The target was a bacteriophage protein.

Target sequence: MSTIVYGILSESGLVALRGEPVEIENNAGMTFGIHCNARKRPDDEQRFVVTNIETGMRAGWGATRDAAIASARQRVRDAIKRGTLARTLEAGIKTRDEILTRRDNAVMEGAA

Starting minibinder: MSRKERLARWVRRVLRRNADSLDIVFKIQDILNEYGPKSKEDIEKVDLSDDDLDEIKEKVLAIL

Backbone model:
Amino acid sequence: MSTIVYGILSESGLVALRGEPVEIENNAGMTFGIHCNARKRPDDEQRFVVTNIETGMRAGWGATRDAAIASARQRVRDAIKRGTLARTLEAGIKTRDEILTRRDNAVMEGAA
Amino acid sequence: MSRKERLARWVRRVLRRNADSLDIVFKIQDILNEYGPKSKEDIEKVDLSDDDLDEIKEKVLAIL
């Protein structure tokens, strides 16, 4: 039983959605969710999307659930091999925080 | 502002404009890894020559 709620990141902030946890072995404590984008055609290459929950960023995608998971797993494995996974996570979190900070500042300036 | 600080600001802007894709973040971190120590690095903390800065910018542009 596994429906979880998490945010996906865009330039305008985080948008909540419901997905399922996906276990992807890694050495940085990253967690992942997968969801089906029902607005996409059934054969669309981004029909299924795996999101890194800590950043809200898309880590993998595919036309099927298994393809999306394999895509994300491969990117994570490659980054472990190159020793860049932790730096990637840190950079993604900084990017998320900058977007959320800019949104907050724009709201405050508009209220003034 | 130094050339290094200017590049760092530009890279952060690239990341914000591509915030829906961790793939771009992976690729940028791979590029940066070529130019400095591998742990706890960002552009401002790494000793980079002017040629390094030019190369980093060129490689980031190539993935966009």

All structures and binding outcomes here were computed by a prediction model, not measured.

## Round 1: L22→D, N33→R

Giving the binder L22→D and N33→R brought a large predicted loss of binding, with no reliable pose. In the template (the best design so far), both sat on helix 2. L22 lay against target N52, M57, A59 and T88, while N33 touched target T84 and hydrogen-bonded to R87. Burying a carboxylate or placing arginine beside arginine could each have been costly.

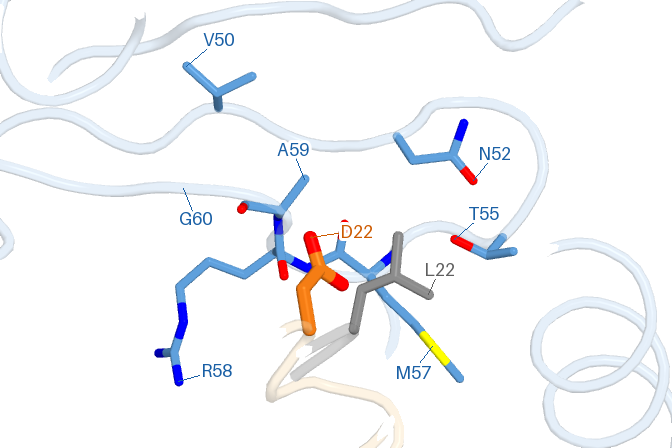
L22→D overlaid on the template's pose near target N52, M57 and A59, with the old side chain gray, the new one orange and target residues blue. Only one of the repeated predictions is pictured each time, with dashes for its possible hydrogen bonds; a bond that most other predictions lack is treated as absent in the text.

## Round 2: L22→G, Q29→R

Predicted affinity after L22→G and Q29→R was sharply reduced, and the binder could not be placed with confidence. Glycine removed leucine's nonpolar bulk and may have loosened helix 2. Q29 had rested against target R87 and T88, where a positive charge might be repelled. Neither replacement was kept.

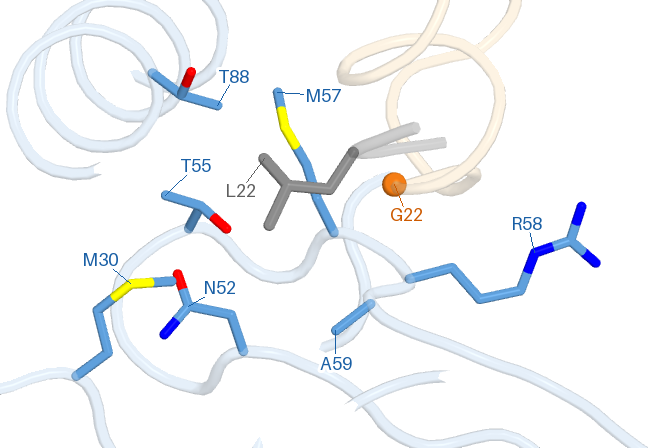
L22→G beside target M57, A59 and T88.

## Round 3: F26→M

The binder bearing F26→M fell far short of the template in the prediction. From helix 2, the ring had reached target R75, A79, L85 and T88. Methionine is also hydrophobic but slimmer and more flexible, and perhaps could not anchor this otherwise unchanged binder. There was no dependable pose to check that against.

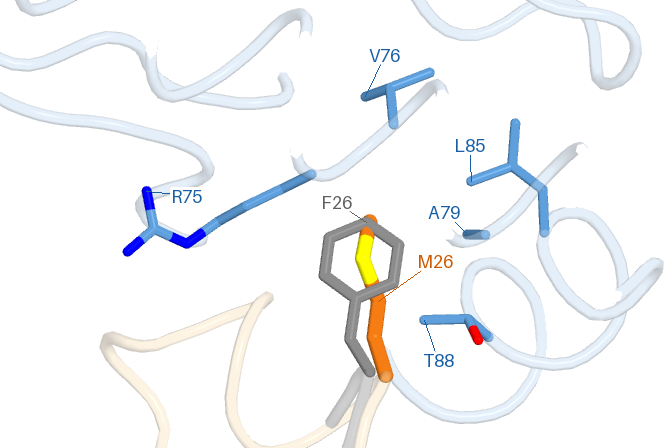
F26→M among target R75, V76, A79, L85 and T88.

## Round 4: R17→Q, A19→E

With R17→Q and A19→E made, modelled recognition of the target deteriorated badly, leaving no trustworthy pose. R17 on helix 1 had only grazed target E11, while A19 in the following loop sat against target L9. Glutamate may have been a poor neighbor for that leucine, though R17→Q could also have contributed.

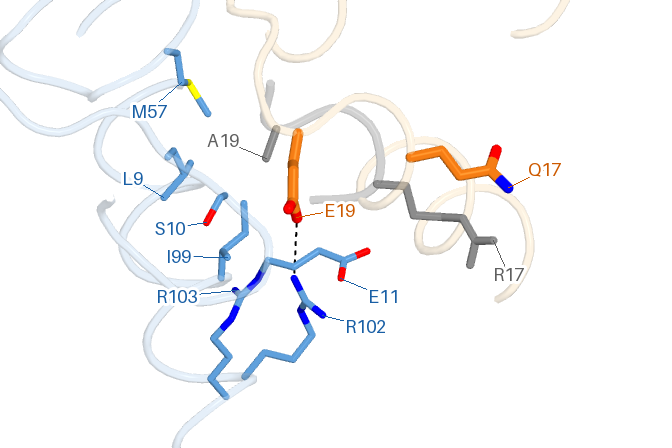
A19→E and R17→Q near target L9, S10 and E11.

## Round 5: D20→E, F26→M

Tighter binding was computed for D20→E with F26→M, and this became the template. In the loop, E20 kept the backbone hydrogen bond to target R58 and added contact with S10. M26 still met target R75, A79 and T88, trading L85 for V76, while binder L22 lost target N52.

Since F26→M alone had failed, D20→E made the difference in that background, possibly because its longer side chain helped seat the loop. Whether methionine contributed anything remained unknown.

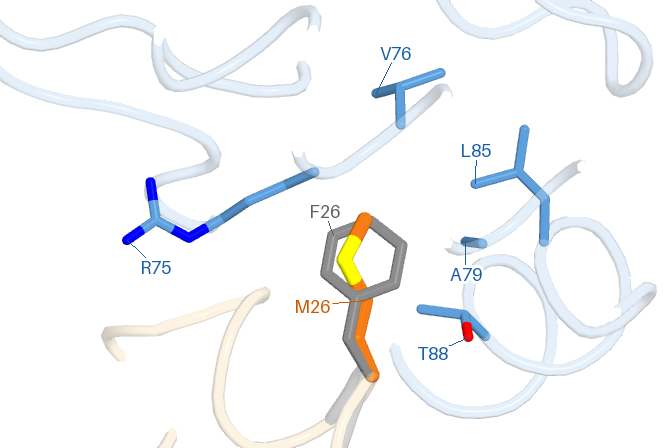
F26→M with target R75, V76, A79 and T88.

## Round 6: R12→Y, L22→A

Taking on R12→Y and L22→A cost the binder much of its predicted binding, and its placement became uncertain. R12 on helix 1 had scarcely reached target E98, whereas L22 covered target M57, A59 and T88. Every replacement of L22 had now fared badly, suggesting that its hydrophobic bulk mattered, although none was tested alone.

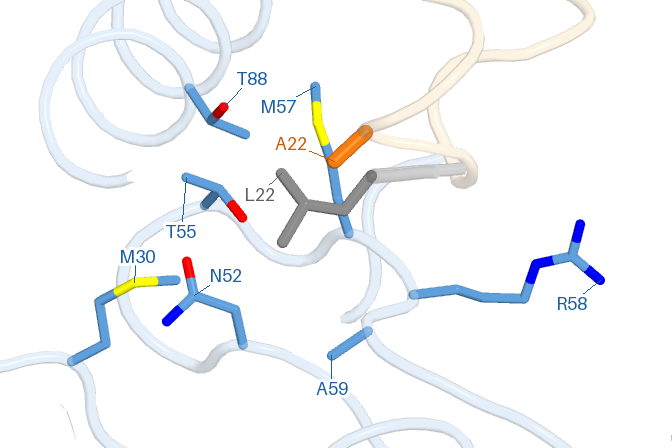
L22→A facing target M57, A59 and T88.

## Round 7: E20→V, V25→I

Affinity after E20→V and V25→I was predicted to drop steeply, and no convincing complex emerged. E20 had touched target S10 and bonded to the R58 backbone, while V25 on helix 2 nestled against target M57, T88 and A91. A beta-branched valine might have distorted the loop, or isoleucine might have fitted its patch poorly.

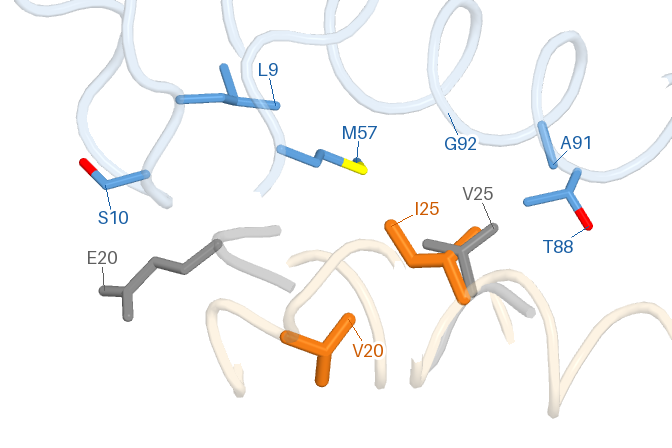
V25→I and E20→V overlaid on the template's pose near target S10, M57, T88 and A91.

## Round 8: L15→I, Q29→M

The binder carrying L15→I and Q29→M was predicted to underperform the template by a wide margin. On helix 1, I15 pressed against target T95, which leucine had only brushed. M29 kept glutamine's partners, target R87, T88 and A91. These contacts did not explain the loss.

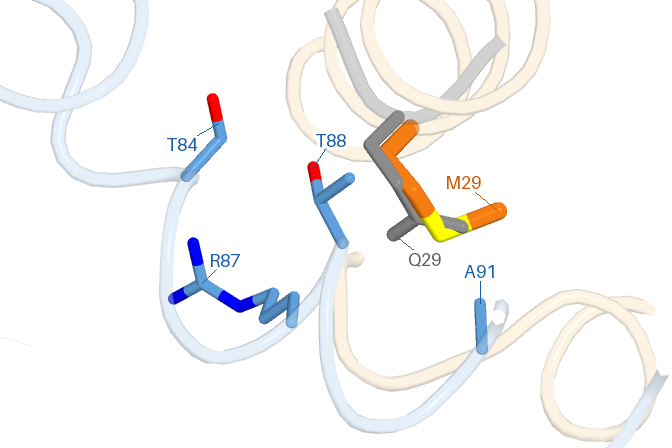
Q29→M alongside target R87, T88 and A91.

## Round 9: R12→M, R17→Q

Once R12→M and R17→Q were made, predicted recognition deteriorated severely, with no reliable pose. The two arginines had made only glancing contact with target E98 and E11, respectively, too little to explain the result. Removing their positive charges may have weakened longer-range attraction to those glutamates.

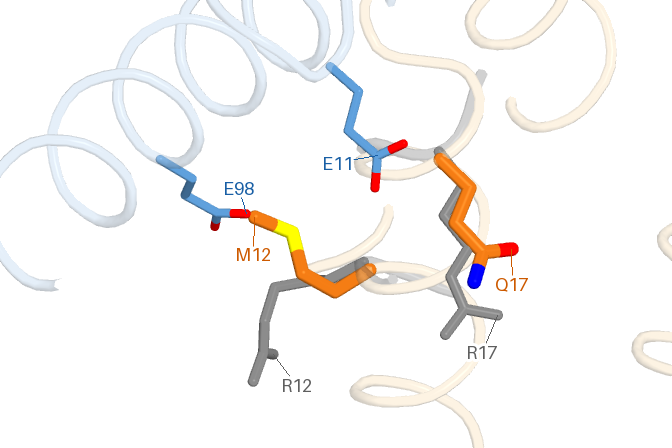
R12→M and R17→Q overlaid on the template's pose with target E98 and E11.

## Round 10: R12→K, S21→Q, D23→K

Much weaker binding was computed for R12→K, S21→Q and D23→K, and the docking was uncertain. R12 had skimmed target E98, and loop residue S21 had skimmed target M57 and R58. D23 on helix 2, however, had formed a salt bridge with target R75. Reversing that charge seemed the likeliest cause, though it was not isolated.

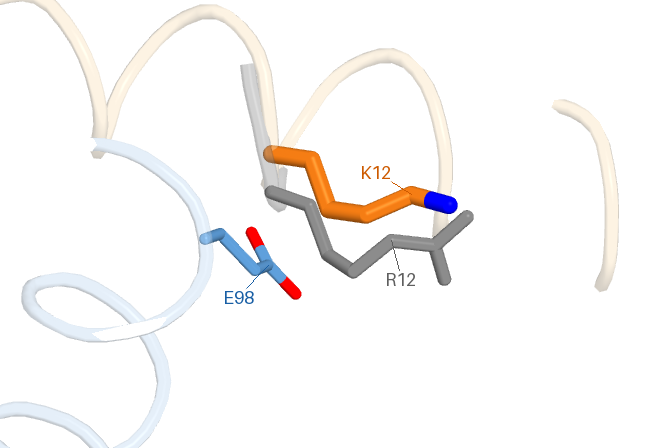
R12→K overlaid on the template's pose beside target E98.

## Round 11: K38→R

Giving the binder K38→R resulted in a predicted loss of binding. The loop lysine had no consistent partner, and arginine reached target R87, bringing two positive groups together. Elsewhere, binder R16 lost its salt bridge to target E98, binder N33 left target T84, and binder E41 approached the like-charged target E98. Those shifts may have outweighed the new contact.

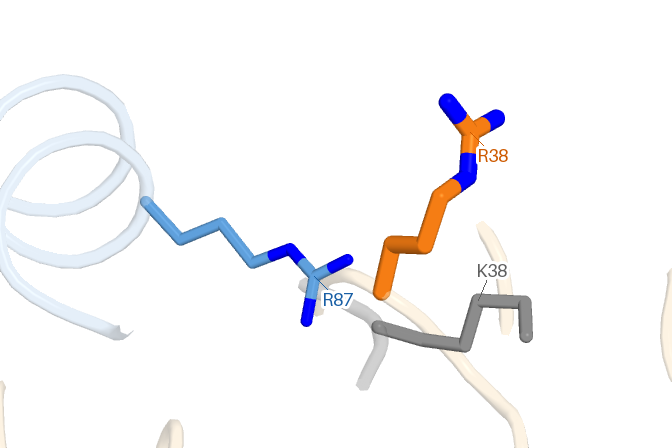
K38→R next to target R87.

## Round 12: A19→W

Expected affinity after A19→W was greatly reduced, with no credible pose. Alanine's methyl group had been tucked against target L9, and the loop probably lacked room for an indole ring. Together with round 4, this suggested a preference for a small side chain.

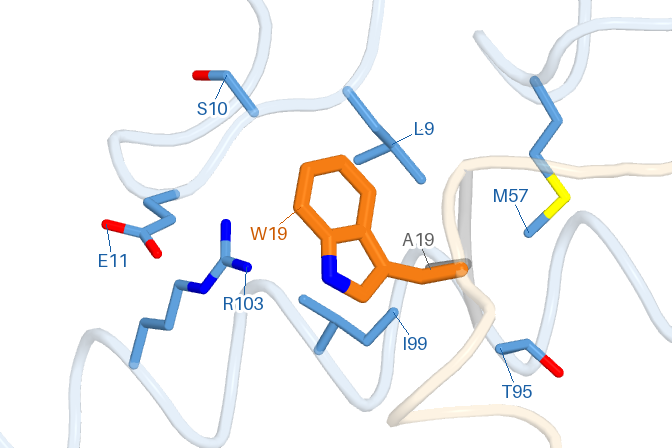
A19→W near target L9, S10, M57 and I99.

## Round 13: V25→M

The binder with V25→M trailed far behind the template in predicted binding and could not be docked reliably. Valine had offered a compact surface to target M57, T88 and A91. Methionine is nonpolar too, so its long, unbranched shape may have been the problem.

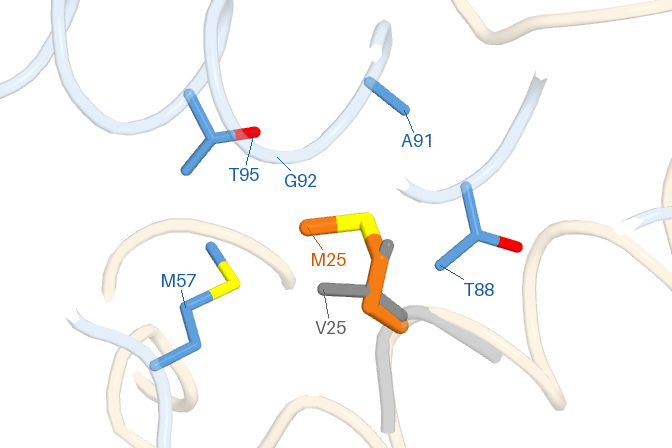
V25→M facing target M57, T88 and A91.

## Round 14: N33→M, P37→V

With N33→M and P37→V in place, modelled recognition declined. M33 leaned on target R87 but gave up asparagine's hydrogen bond to it and the contact with target T84. Loop position 37 had no lasting target contact either way, though removing proline could have reshaped the loop. Binder K38 and E41 also came near target R87 and E98, respectively, plausibly adding repulsion.

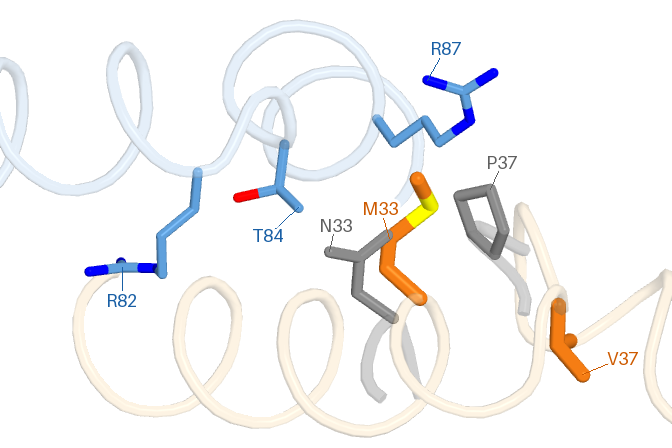
N33→M and P37→V with target R82, T84 and R87.

## Round 15: Q29→M

Computed binding was tighter for Q29→M alone, which joined the template. Methionine met the same target R87, T88 and A91, perhaps suiting their nonpolar portions better than an amide did. Binder R12 also gained contact with target K94 and a hydrogen bond to T95.

This pointed to L15→I as the liability in round 8, possibly because beta-branching suits a helix less well.

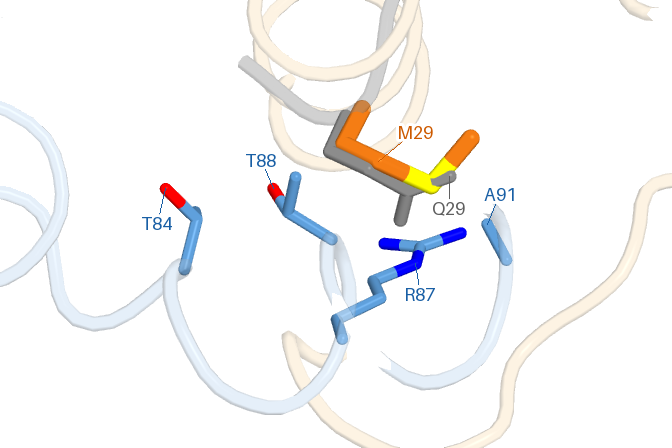
Q29→M beside target T84, R87, T88 and A91.

## Round 16: V25→L, K38→R, K40→V

Taking on V25→L, K38→R and K40→V improved predicted binding, and all three were carried forward. L25 reached target A91 as well as M57 and T88, valine's partners in the template. R38 settled against target R87, and V40 on helix 3 gave up lysine's faint contact with target E90.

Binder E41 gained a salt bridge to target K94, and binder A19 reached target S10. Meanwhile, binder R12 lost its recent contacts and L22 lost target T88. Leucine may have filled the patch better, but no single replacement could be credited, and K38→R alone had hurt an earlier template.

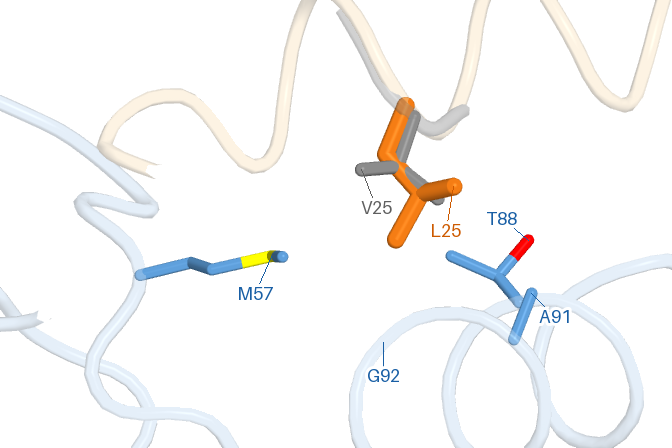
V25→L among target M57, T88, A91 and G92.

## Round 17: R16→Y, M29→Q, N33→R

Modelled affinity after R16→Y, M29→Q and N33→R was heavily reduced, with no dependable pose. R16 on helix 1 had formed a salt bridge with target E98 and lain along I99 and R102, and tyrosine could not supply that charge. M29→Q reversed an earlier gain, while N33→R put a positive charge near target R87. Any of these could have contributed.

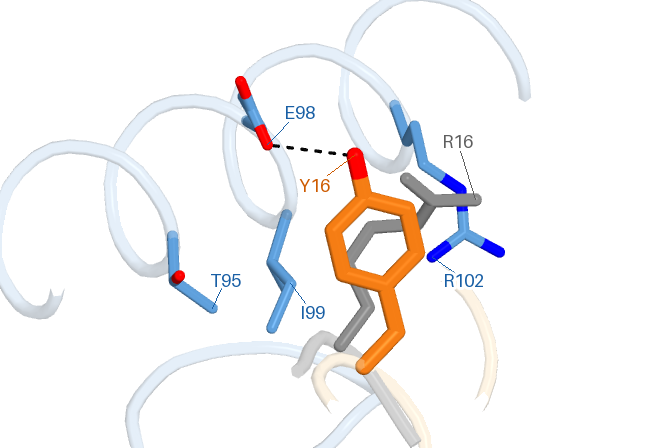
R16→Y near target E98, I99 and R102.

## Round 18: R38→Q

The binder bearing R38→Q was predicted to perform much like the template, which was retained. Glutamine stayed against target R87 and added a hydrogen bond to it, while binder M26 regained target T88. The extra contacts brought no clear benefit, but position 38 apparently did not need a positive charge.

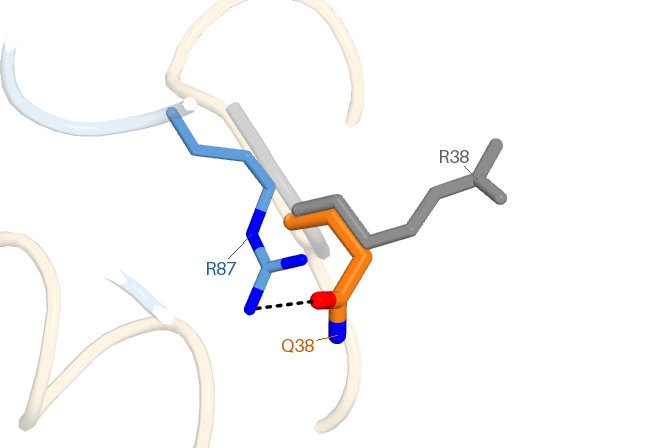
R38→Q beside target R87.

## What the predictions favored

The best design came from round 16 and was predicted to bind far better than the start. It carried D20→E, V25→L, F26→M, Q29→M, K38→R and K40→V.

Final sequence: MSRKERLARWVRRVLRRNAESLDILMKIMDILNEYGPRSVEDIEKVDLSDDDLDEIKEKVLAIL

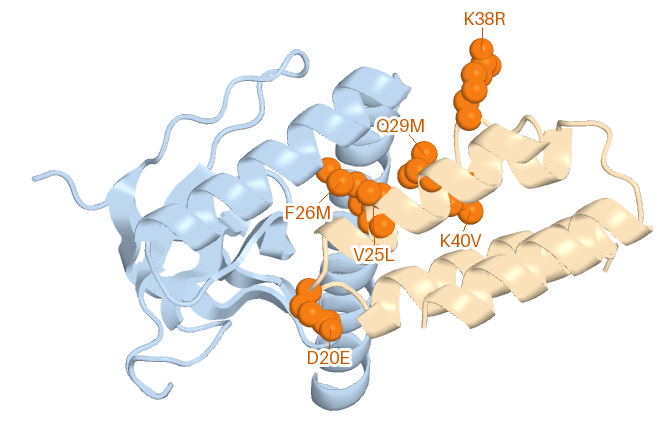
The final complex, with the target pale blue, the binder pale orange and side chains that differ from the start as orange spheres.

The predictions favored a nonpolar face on binder helix 2: L22 against target M57 and A59, L25 against M57, T88 and A91, M26 against R75 and A79, and M29 against R87 and A91. In the preceding loop, they favored a small A19 beside target L9 and glutamate at position 20, without which M26 had failed. The backbones of binder E20 and L22 paired with target R58.

Complementary charges surrounded that face, with binder R16, D23, D30 and E41 bridging to target E98, R75, R82 and K94, respectively. D30 and E41 were never varied.

The clearest things to avoid were tryptophan at binder position 19, methionine at 25 and isoleucine at 15. On the weaker evidence of combined replacements, the predictions also disfavored shrinking or charging L22, reversing the charge of D23, replacing R12, R16 or R17, and putting arginine at 29 or 33 beside target R87.